The target was a bacterial guanylate kinase.

Target sequence: MSAKTSKFAKKGLIIVTSAPSGAGKTTICRKLLKRLENTVASVSVTTRKPRGQEKNSKDYFFVSDKIFRNMASRNEFAEWALVHGHYYGTPKKLLENTINRGKNIILVIDVQGGEKIKKLYPGEVFVFIVPPSKKALRQRLIKRAQDSSTTIDMRLRNAEKEMSYARDYDYLVVNDKIDEAVNKVIAIVTAEKCRITRMPDSQLKLR

Starting minibinder sequence: MDEDKEQLRDLMRALSKMMSREYQEFLQEIKGYSPAERRRLIRDFDSEMRSFFKSMEKLAKDFGLEDDFDDFFPYN

This is the structural model for those sequences.
């Protein structure tokens, strides 16, 4: 049996995806995980309660505010933020363990978290996902929720604010047709894995 | 009844289950490697696991669960 070239010689990618509410980032992430090899999603820690069929350790690690604050004070998060009244955080040791094993990890986080990840890991992959128009976003928000028109207007204003952070990201992907958006993210990931700066010296030799 | 303690127990069980799954997947991934390379990769993984366990042990101590810690993470 011949020895295989170790995939652990090359770190996996951190793939940060951010998007305004209603732009479909969760659905895109789910489809990416089915099509990208050697890739997992980060399981965030949150202080909000589970919704519907959400399960601990699969969708989120659900904790109290007290536990979350204790973890934050001990620097257990690579990033954390207050998002719509609840805390969310990315466990740092789990993130680093994953990429050190050569697996890619997808972070589905807000722009506050994305900024913090960029400070810690500036050479990683930052993708901002947008709806094709304000009209399309409004229709998706109406379709998803039984919210009042006032609440939908507030969500649209929040989306505009989040859009102002797009220039801090590396890539913009418009989600009009979901499979086309997924194809674009896959193309981005494929290209990023080809960067010379990510190659071990052994791979740069023609011997 | 200390609700924070019960939530922390649930977190510790969830993390332990996830890390056990990650370890089993890791062992499968390295089956094709030479014996020497497998030993090195396992050593590196175990080092990262011990760092994670130490962080969780400190968290458990802050909430009075240090005596229960080995029930959550039996390979430390």
């Amino acid at each position: 049996m011949s020895a295989k070239t170790s995939k652990f010689a090359k770190k996996g990618l951190i793939i940060v995806t951010s998007a305004p509410s209603g732009a479909g980032k969760t659905t895109i992430c789910r489809k990416l995980l089915k099509r990208l090899e050697n890739t997992v999603a980060s399981v965030s820690v949150t202080t909000r309660k589970p919704r519907g069929q959400e399960k601990n350790s699969k969708d989120y690690f659900f904790v109290s505010d007290k536990i979350f604050r204790n973890m934050a004070s001990r620097n257990e998060f690579a990033e954390w933020a207050l998002v719509h009244g609840h805390y969310y955080g990315t466990p740092k040791k789990l993130l680093e363990n994953t990429i050190n094993r050569g697996k890619n990890i997808i972070l589905v986080i807000d722009v506050q978290g994305g900024e913090k990840i960029k400070k810690l890991y500036p050479g990683e992959v930052f993708v901002f996902i947008v709806p094709p128009s304000k009209k399309a976003l409004r229709q998706r928000l109406i379709k998803r929720a039984q919210d009042s028109s006032t609440t939908i207007d507030m969500r649209l204003r929040n989306a505009e604010k989040e859009m102002s952070y797009a220039r801090d990201y590396d890539y913009l992907v418009v989600n009009d047709k979901i499979d086309e958006a997924v194809n674009k993210v896959i193309a981005i990931v494929t290209a990023e894995k080809c960067r010379i700066t990510r190659m071990p010296d052994s791979q740069l030799k023609l011997r | 009844m200390d609700e924070d303690k019960e939530q922390l127990r649930d977190l510790m069980r969830a993390l332990s289950k996830m890390m056990s799954r990650e370890y089993q997947e890791f062992l499968q991934e390295i089956k094709g490697y030479s014996p020497a390379e497998r030993r090195r990769l396992i050593r590196d993984f175990d080092s990262e696991m011990r760092s994670f366990f130490k962080s969780m042990e400190k968290l458990a101590k802050d909430f009075g669960l240090e005596d229960d810690f080995d029930d959550f993470f039996p390979y430390n």

All structures and changes in binding described here were predicted by computation, not measured.

The first candidate carried M19L+L41F+E48Q. In the starting design, which served as the parent, binder Met19 grazed target Leu94, Leu41 rested on target Phe8, and Glu48 hydrogen-bonded to target Asn97 and Asn100. The predicted verdict on binding was neutral, and the parent was kept. Leu19 and Phe41 made the same contacts as their predecessors, while Gln48 only leaned on Asn100. New contacts, including a hydrogen bond from binder Ser55 to target Lys93, may have offset the lost bonds.

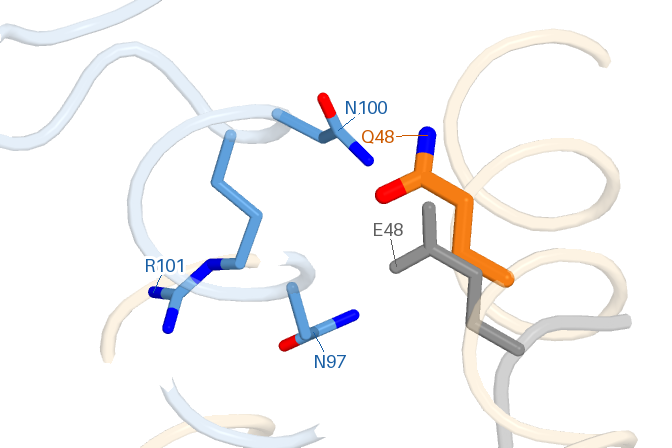
E48Q is shown beside target Asn97, Asn100 and Arg101, with the old side chain gray, the new one orange and target residues blue. Only one of the repeated predictions is pictured each time, with dashes for its possible hydrogen bonds; the text follows the consensus of the predictions, so the two can differ.

L11G+A14I+E25W altered the first helix, where Leu11 lay against target Phe61 and Val63, Ala14 also touched Phe61, and Glu25 formed a salt bridge with target Lys103. In the model, this variant looked like a far worse binder than the parent and was dropped. It could not be placed reliably on the target. Glycine removes a hydrophobic side chain and destabilizes helices, while isoleucine may have crowded Phe61.

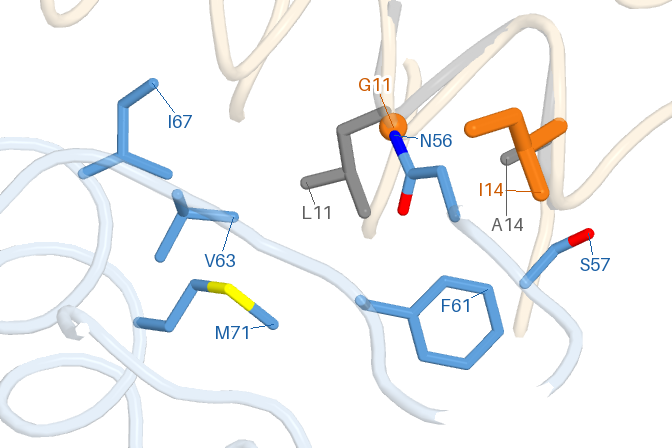
A14I and L11G are overlaid on the parent's pose near target Asn56, Ser57, Phe61 and Val63.

In L8F+Y33Q+K58Q, the outgoing Leu8 had contacted target Ile67, and Lys58 had brushed target Arg74. The binder's loop residue Tyr33 had touched target Ser6 and Phe8 and hydrogen-bonded to the Lys7 backbone. Carrying these substitutions, the binder was predicted to be impaired, so the parent stayed. Gln58 settled against Arg74, but Phe8 of the binder hardly met Ile67, and Gln33 made no lasting contact. Those losses probably outweighed the gain.

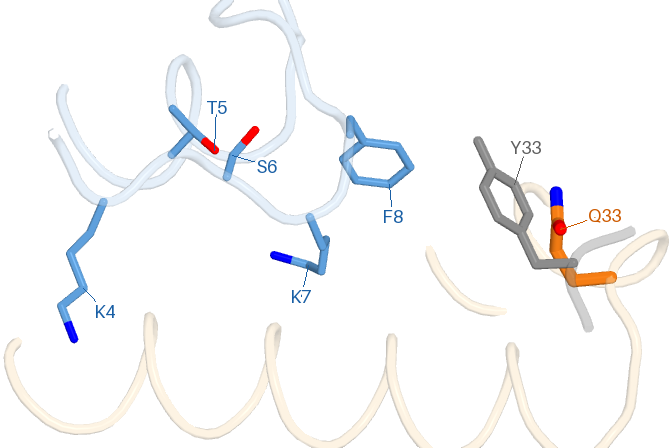
Y33Q appears with the target stretch from Lys4 to Phe8.

E48R+L59R placed two arginines on the second helix. Glu48 had bonded to target Asn97 and Asn100, and Leu59 had nestled against target Asn70 and Met71. The computed verdict was strongly unfavorable, and the pair was discarded. No dependable binding arrangement emerged. The added positive charge may have been repelled by target Arg74 and Lys93, and arginine is a poor replacement for leucine beside a methionine.

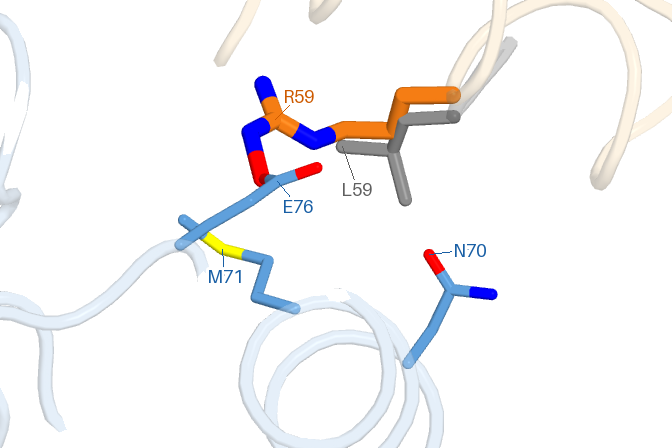
L59R is drawn with target Asn70, Met71 and Glu76.

Y33F+F45Y removed one hydroxyl group and added another. Binder Tyr33 had engaged target Ser6, Lys7 and Phe8, while Phe45 had lain along target Arg101. The modelled variant looked like neither a better nor a worse binder than the parent, which was retained. Phe33 kept only the Phe8 contact, and Tyr45 still met Arg101. The loop's hydrogen bond therefore seemed dispensable, although new packing by binder Met49 and Phe52 may have compensated.

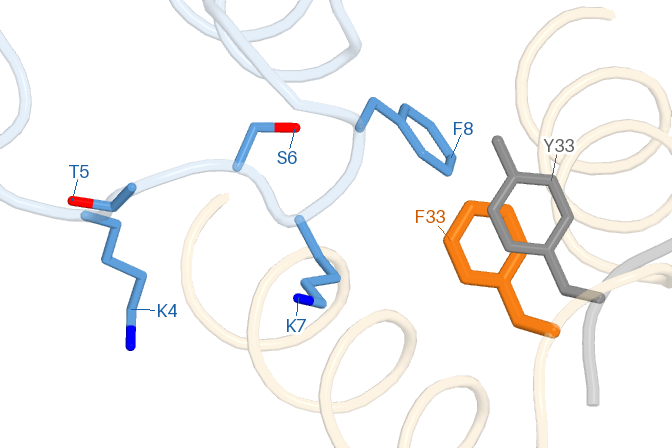
Y33F is shown alongside target Lys4 through Phe8.

Next came L15M+E22N. Binder Leu15 had touched target Phe61, and Glu22 had formed salt bridges with target Arg101 and Lys103. With this pair, predicted binding was greatly improved, and the candidate became the parent. Met15 reached target Pro91 as well as Phe61, whereas Asn22 only skimmed target Asn97 and Arg101. Binder Met18 shifted from target Leu94 to Val43. Flexible methionine may have fitted this hydrophobic patch better, but neither substitution was tested alone, and the contacts did not fully explain so large a gain.

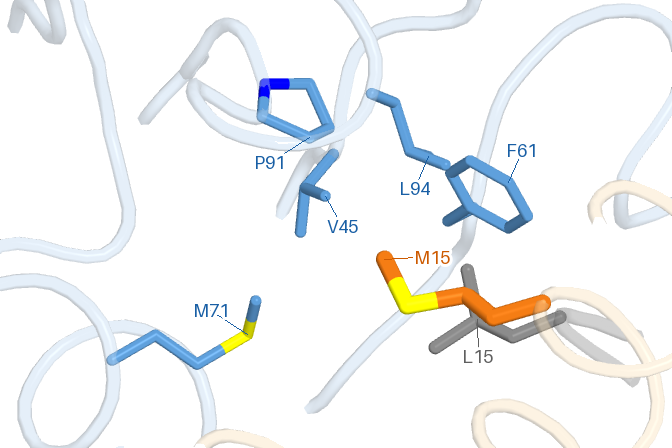
L15M sits among target Val45, Phe61, Met71, Pro91 and Leu94.

N22W+L59Q replaced the lightly engaged Asn22 together with Leu59, the binder's contact with target Asn70 and Met71. The predicted verdict was heavily unfavorable, and neither substitution was kept. The model found no trustworthy placement for the binder. As with arginine earlier, a polar residue at position 59 may have spoiled hydrophobic packing, though the bulky tryptophan could also have been responsible.

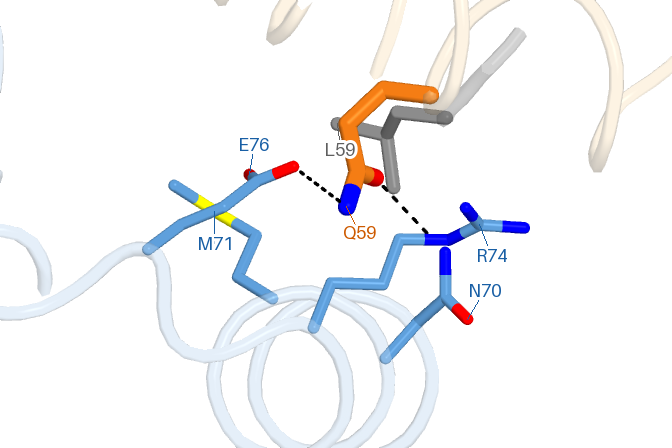
L59Q appears with target Asn70, Met71, Arg74 and Glu76.

L11F+M18Y+S55E spanned both interface helices. Leu11 had contacted target Phe61, Val63 and Met71, Met18 had met target Val43 and Phe61, and Ser55 had touched target Lys93. The variant was predicted to be a better binder and became the parent. Phe11 kept the same partners, Tyr18 lay against Phe61 and target Leu94, and Glu55 formed a salt bridge with Lys93 despite the like charge of nearby target Glu76. Broader aromatic surfaces and the new charge pair plausibly both helped.

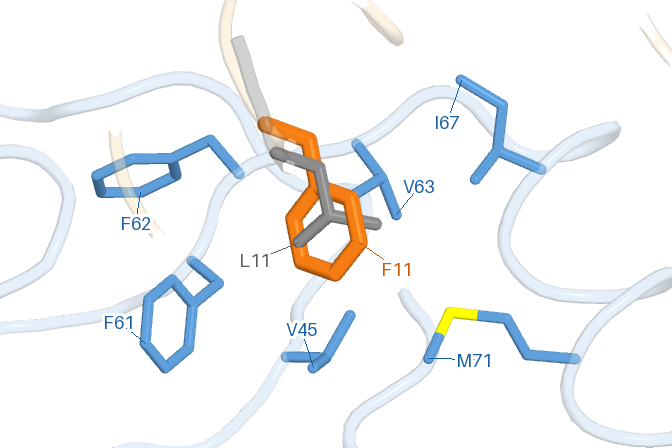
L11F is shown with target residues including Phe61, Val63, Ile67 and Met71.

L8V+A14V put valine at two binder sites: Leu8, which had rested on target Ile67, and Ala14, which by then touched target Asn56, Ser57 and Phe61. Carrying both, the binder was severely impaired in computed binding and was set aside. Its position on the target was left uncertain. Valine branches close to the backbone and suits helices poorly, and it may have been too short at position 8 and too wide at 14.

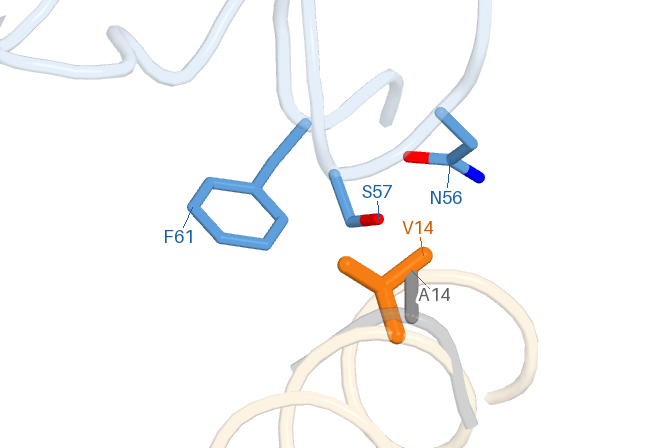
A14V is superimposed on the parent's pose beside target Asn56, Ser57 and Phe61.

Before E48Y+F52Y+E55I, binder Glu48 had bonded to target Asn97 and Asn100, Phe52 had covered target Lys93 and Leu94, and Glu55 had paired with Lys93. The modelled verdict was unfavorable, leaving the parent in place. Tyr52 kept its neighbors, but Tyr48 and Ile55 offered only packing, and binder Ser51 lost its hydrogen bond to Lys93. Stripping polar partners from this polar target helix was the likely cost.

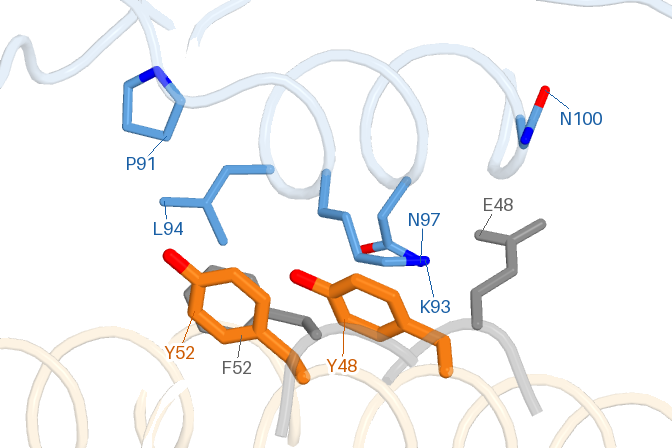
E48Y and F52Y are drawn with target Lys93, Leu94, Asn97 and Asn100.

K17E+R21S+E25D changed three charged binder residues. Lys17 had grazed target Ser57, Arg21 had hydrogen-bonded to that serine's backbone, and Glu25 had only brushed target Arg101 and Lys103. The variant looked no better and no worse in predicted binding, so the parent remained. Glu17 and Asp25 stayed marginal, and Ser21 had no persistent contact. These positions apparently contributed little in this parent.

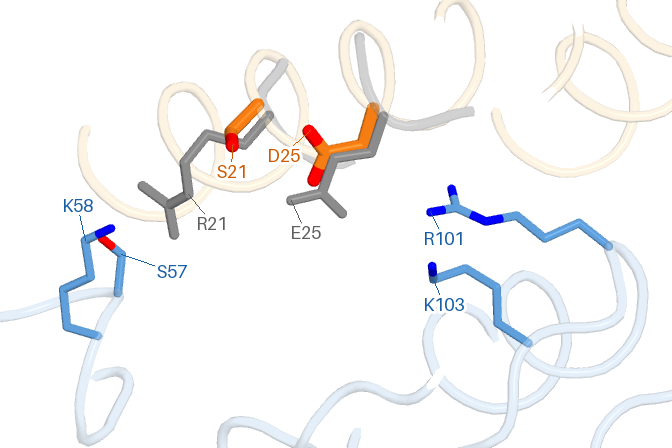
E25D and R21S appear with target Ser57, Lys58, Arg101 and Lys103.

A14G+E55I removed the binder methyl group facing target Asn56, Ser57 and Phe61, along with the carboxylate paired with target Lys93. So altered, the binder was impaired in predicted binding and was not carried forward. Gly14 scarcely reached its neighbors, and Ile55 touched target Glu76 and Lys93 without a salt bridge. Both candidates containing Ile55 had now fallen short, suggesting that the charge pair mattered, though glycine may also have loosened the first helix.

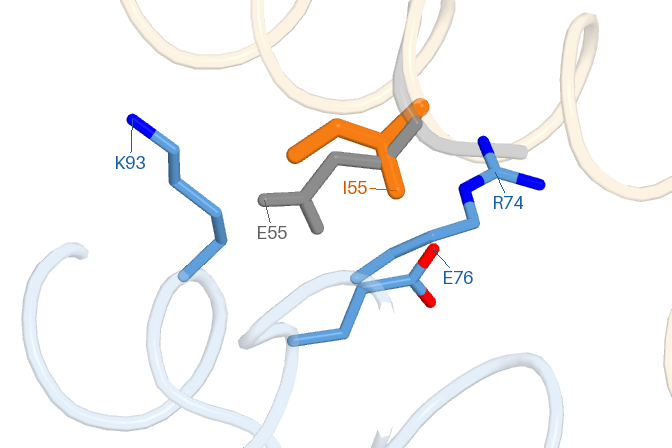
E55I is shown beside target Arg74, Glu76 and Lys93.

In E37W+F63I, the original Glu37 had no regular target partner, whereas Phe63 had pressed against target Lys66, Ile67 and Asn70. The computed verdict was sharply unfavorable, and the parent stood. Trp37 reached target Ser6, but Ile63 only skimmed Lys66 and Ile67, and binder Glu55 lost its salt bridge. Removing the ring may have let the second helix shift, disturbing contacts farther along it.

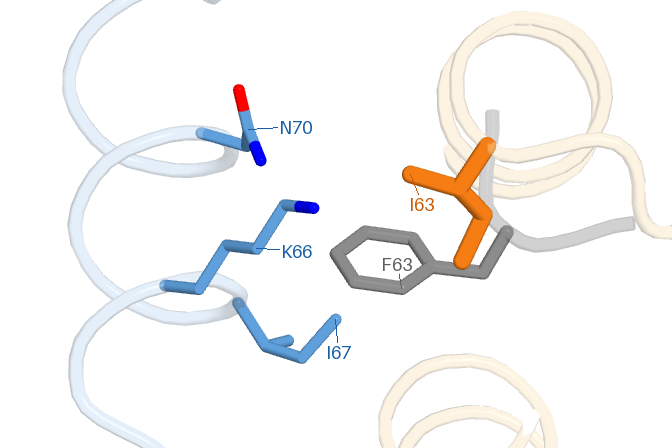
F63I is drawn with target Lys66, Ile67 and Asn70.

F11V+E37L+F45W replaced binder Phe11, which had touched target Phe61, Val63 and Met71, the unengaged Glu37, and Phe45, then against target Asn97. The variant looked like a worse binder in the model and was rejected. Val11 no longer reached Met71, Leu37 brushed target Ser6, and Trp45 added target Arg101. The extra contacts probably could not repay the loss of bulk on the hydrophobic patch.

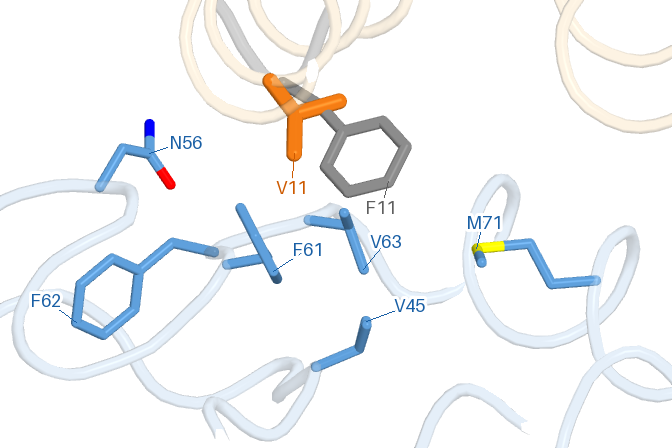
F11V appears among target residues including Val45, Phe61, Val63 and Met71.

F52I+D68E changed binder Phe52, which had lain on target Lys93 and Leu94, and Asp68, a third-helix residue with no sustained target contact. Carrying the pair, the binder was improved in predicted binding and replaced the parent. Ile52 kept only Lys93, Glu68 remained unengaged, and binder Arg21 gained contact with target Lys58. A smaller residue at 52 may have let the helices settle, but the contacts did not clearly explain the result.

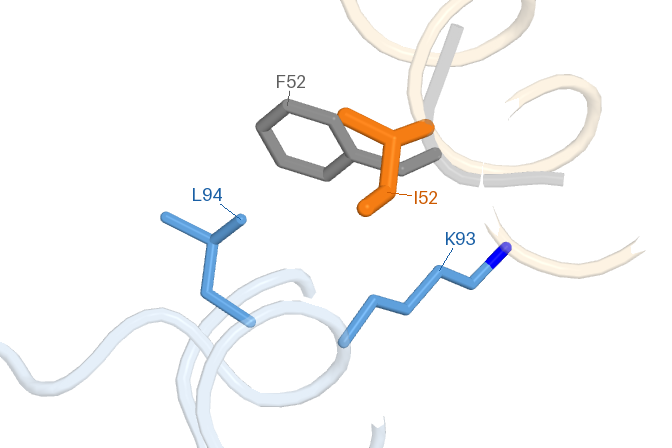
F52I is shown with target Lys93 and Leu94.

The best design overall thus carried L11F+L15M+M18Y+E22N+F52I+S55E+D68E. It was predicted to bind far better than the start, with a confidently modelled interface.

Final sequence: MDEDKEQLRDFMRAMSKYMSRNYQEFLQEIKGYSPAERRRLIRDFDSEMRSIFKEMEKLAKDFGLEDEFDDFFPYN

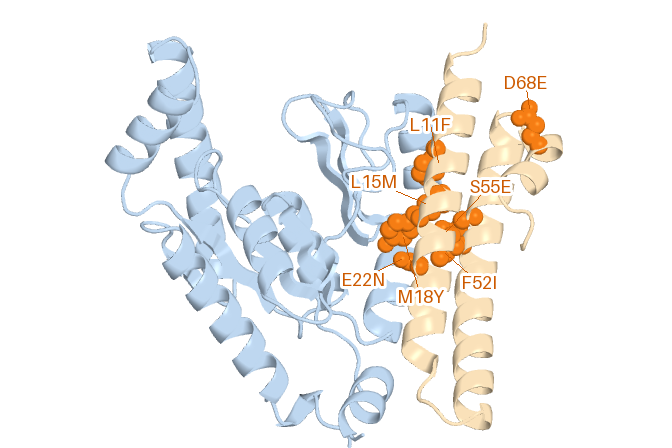
The whole final complex shows the target in pale blue, the binder in pale orange, and side chains that differ from the start as orange spheres.

Since substitutions always came in groups, the lessons for single positions remained inferences. The predictions favored large hydrophobic or aromatic binder residues, Phe11, Met15 and Tyr18, around target Phe61, with a small alanine at 14. Binder Leu8, Leu59 and Phe63 covered the target helix bearing Ile67 and Met71. The polar face of the target called for polar partners: binder Glu48 for Asn97 and Asn100, Ser51 and Glu55 for Lys93, and Asp62 for Asn70 and Arg74. Isoleucine sufficed at binder position 52, and the salt bridges at 22 were expendable.

The predictions argued against shrinking binder positions 11 or 63, replacing Leu8 with valine or phenylalanine, putting glycine or a branched residue at 14, making 59 polar, or trading the charge at 55 for a hydrophobic side chain.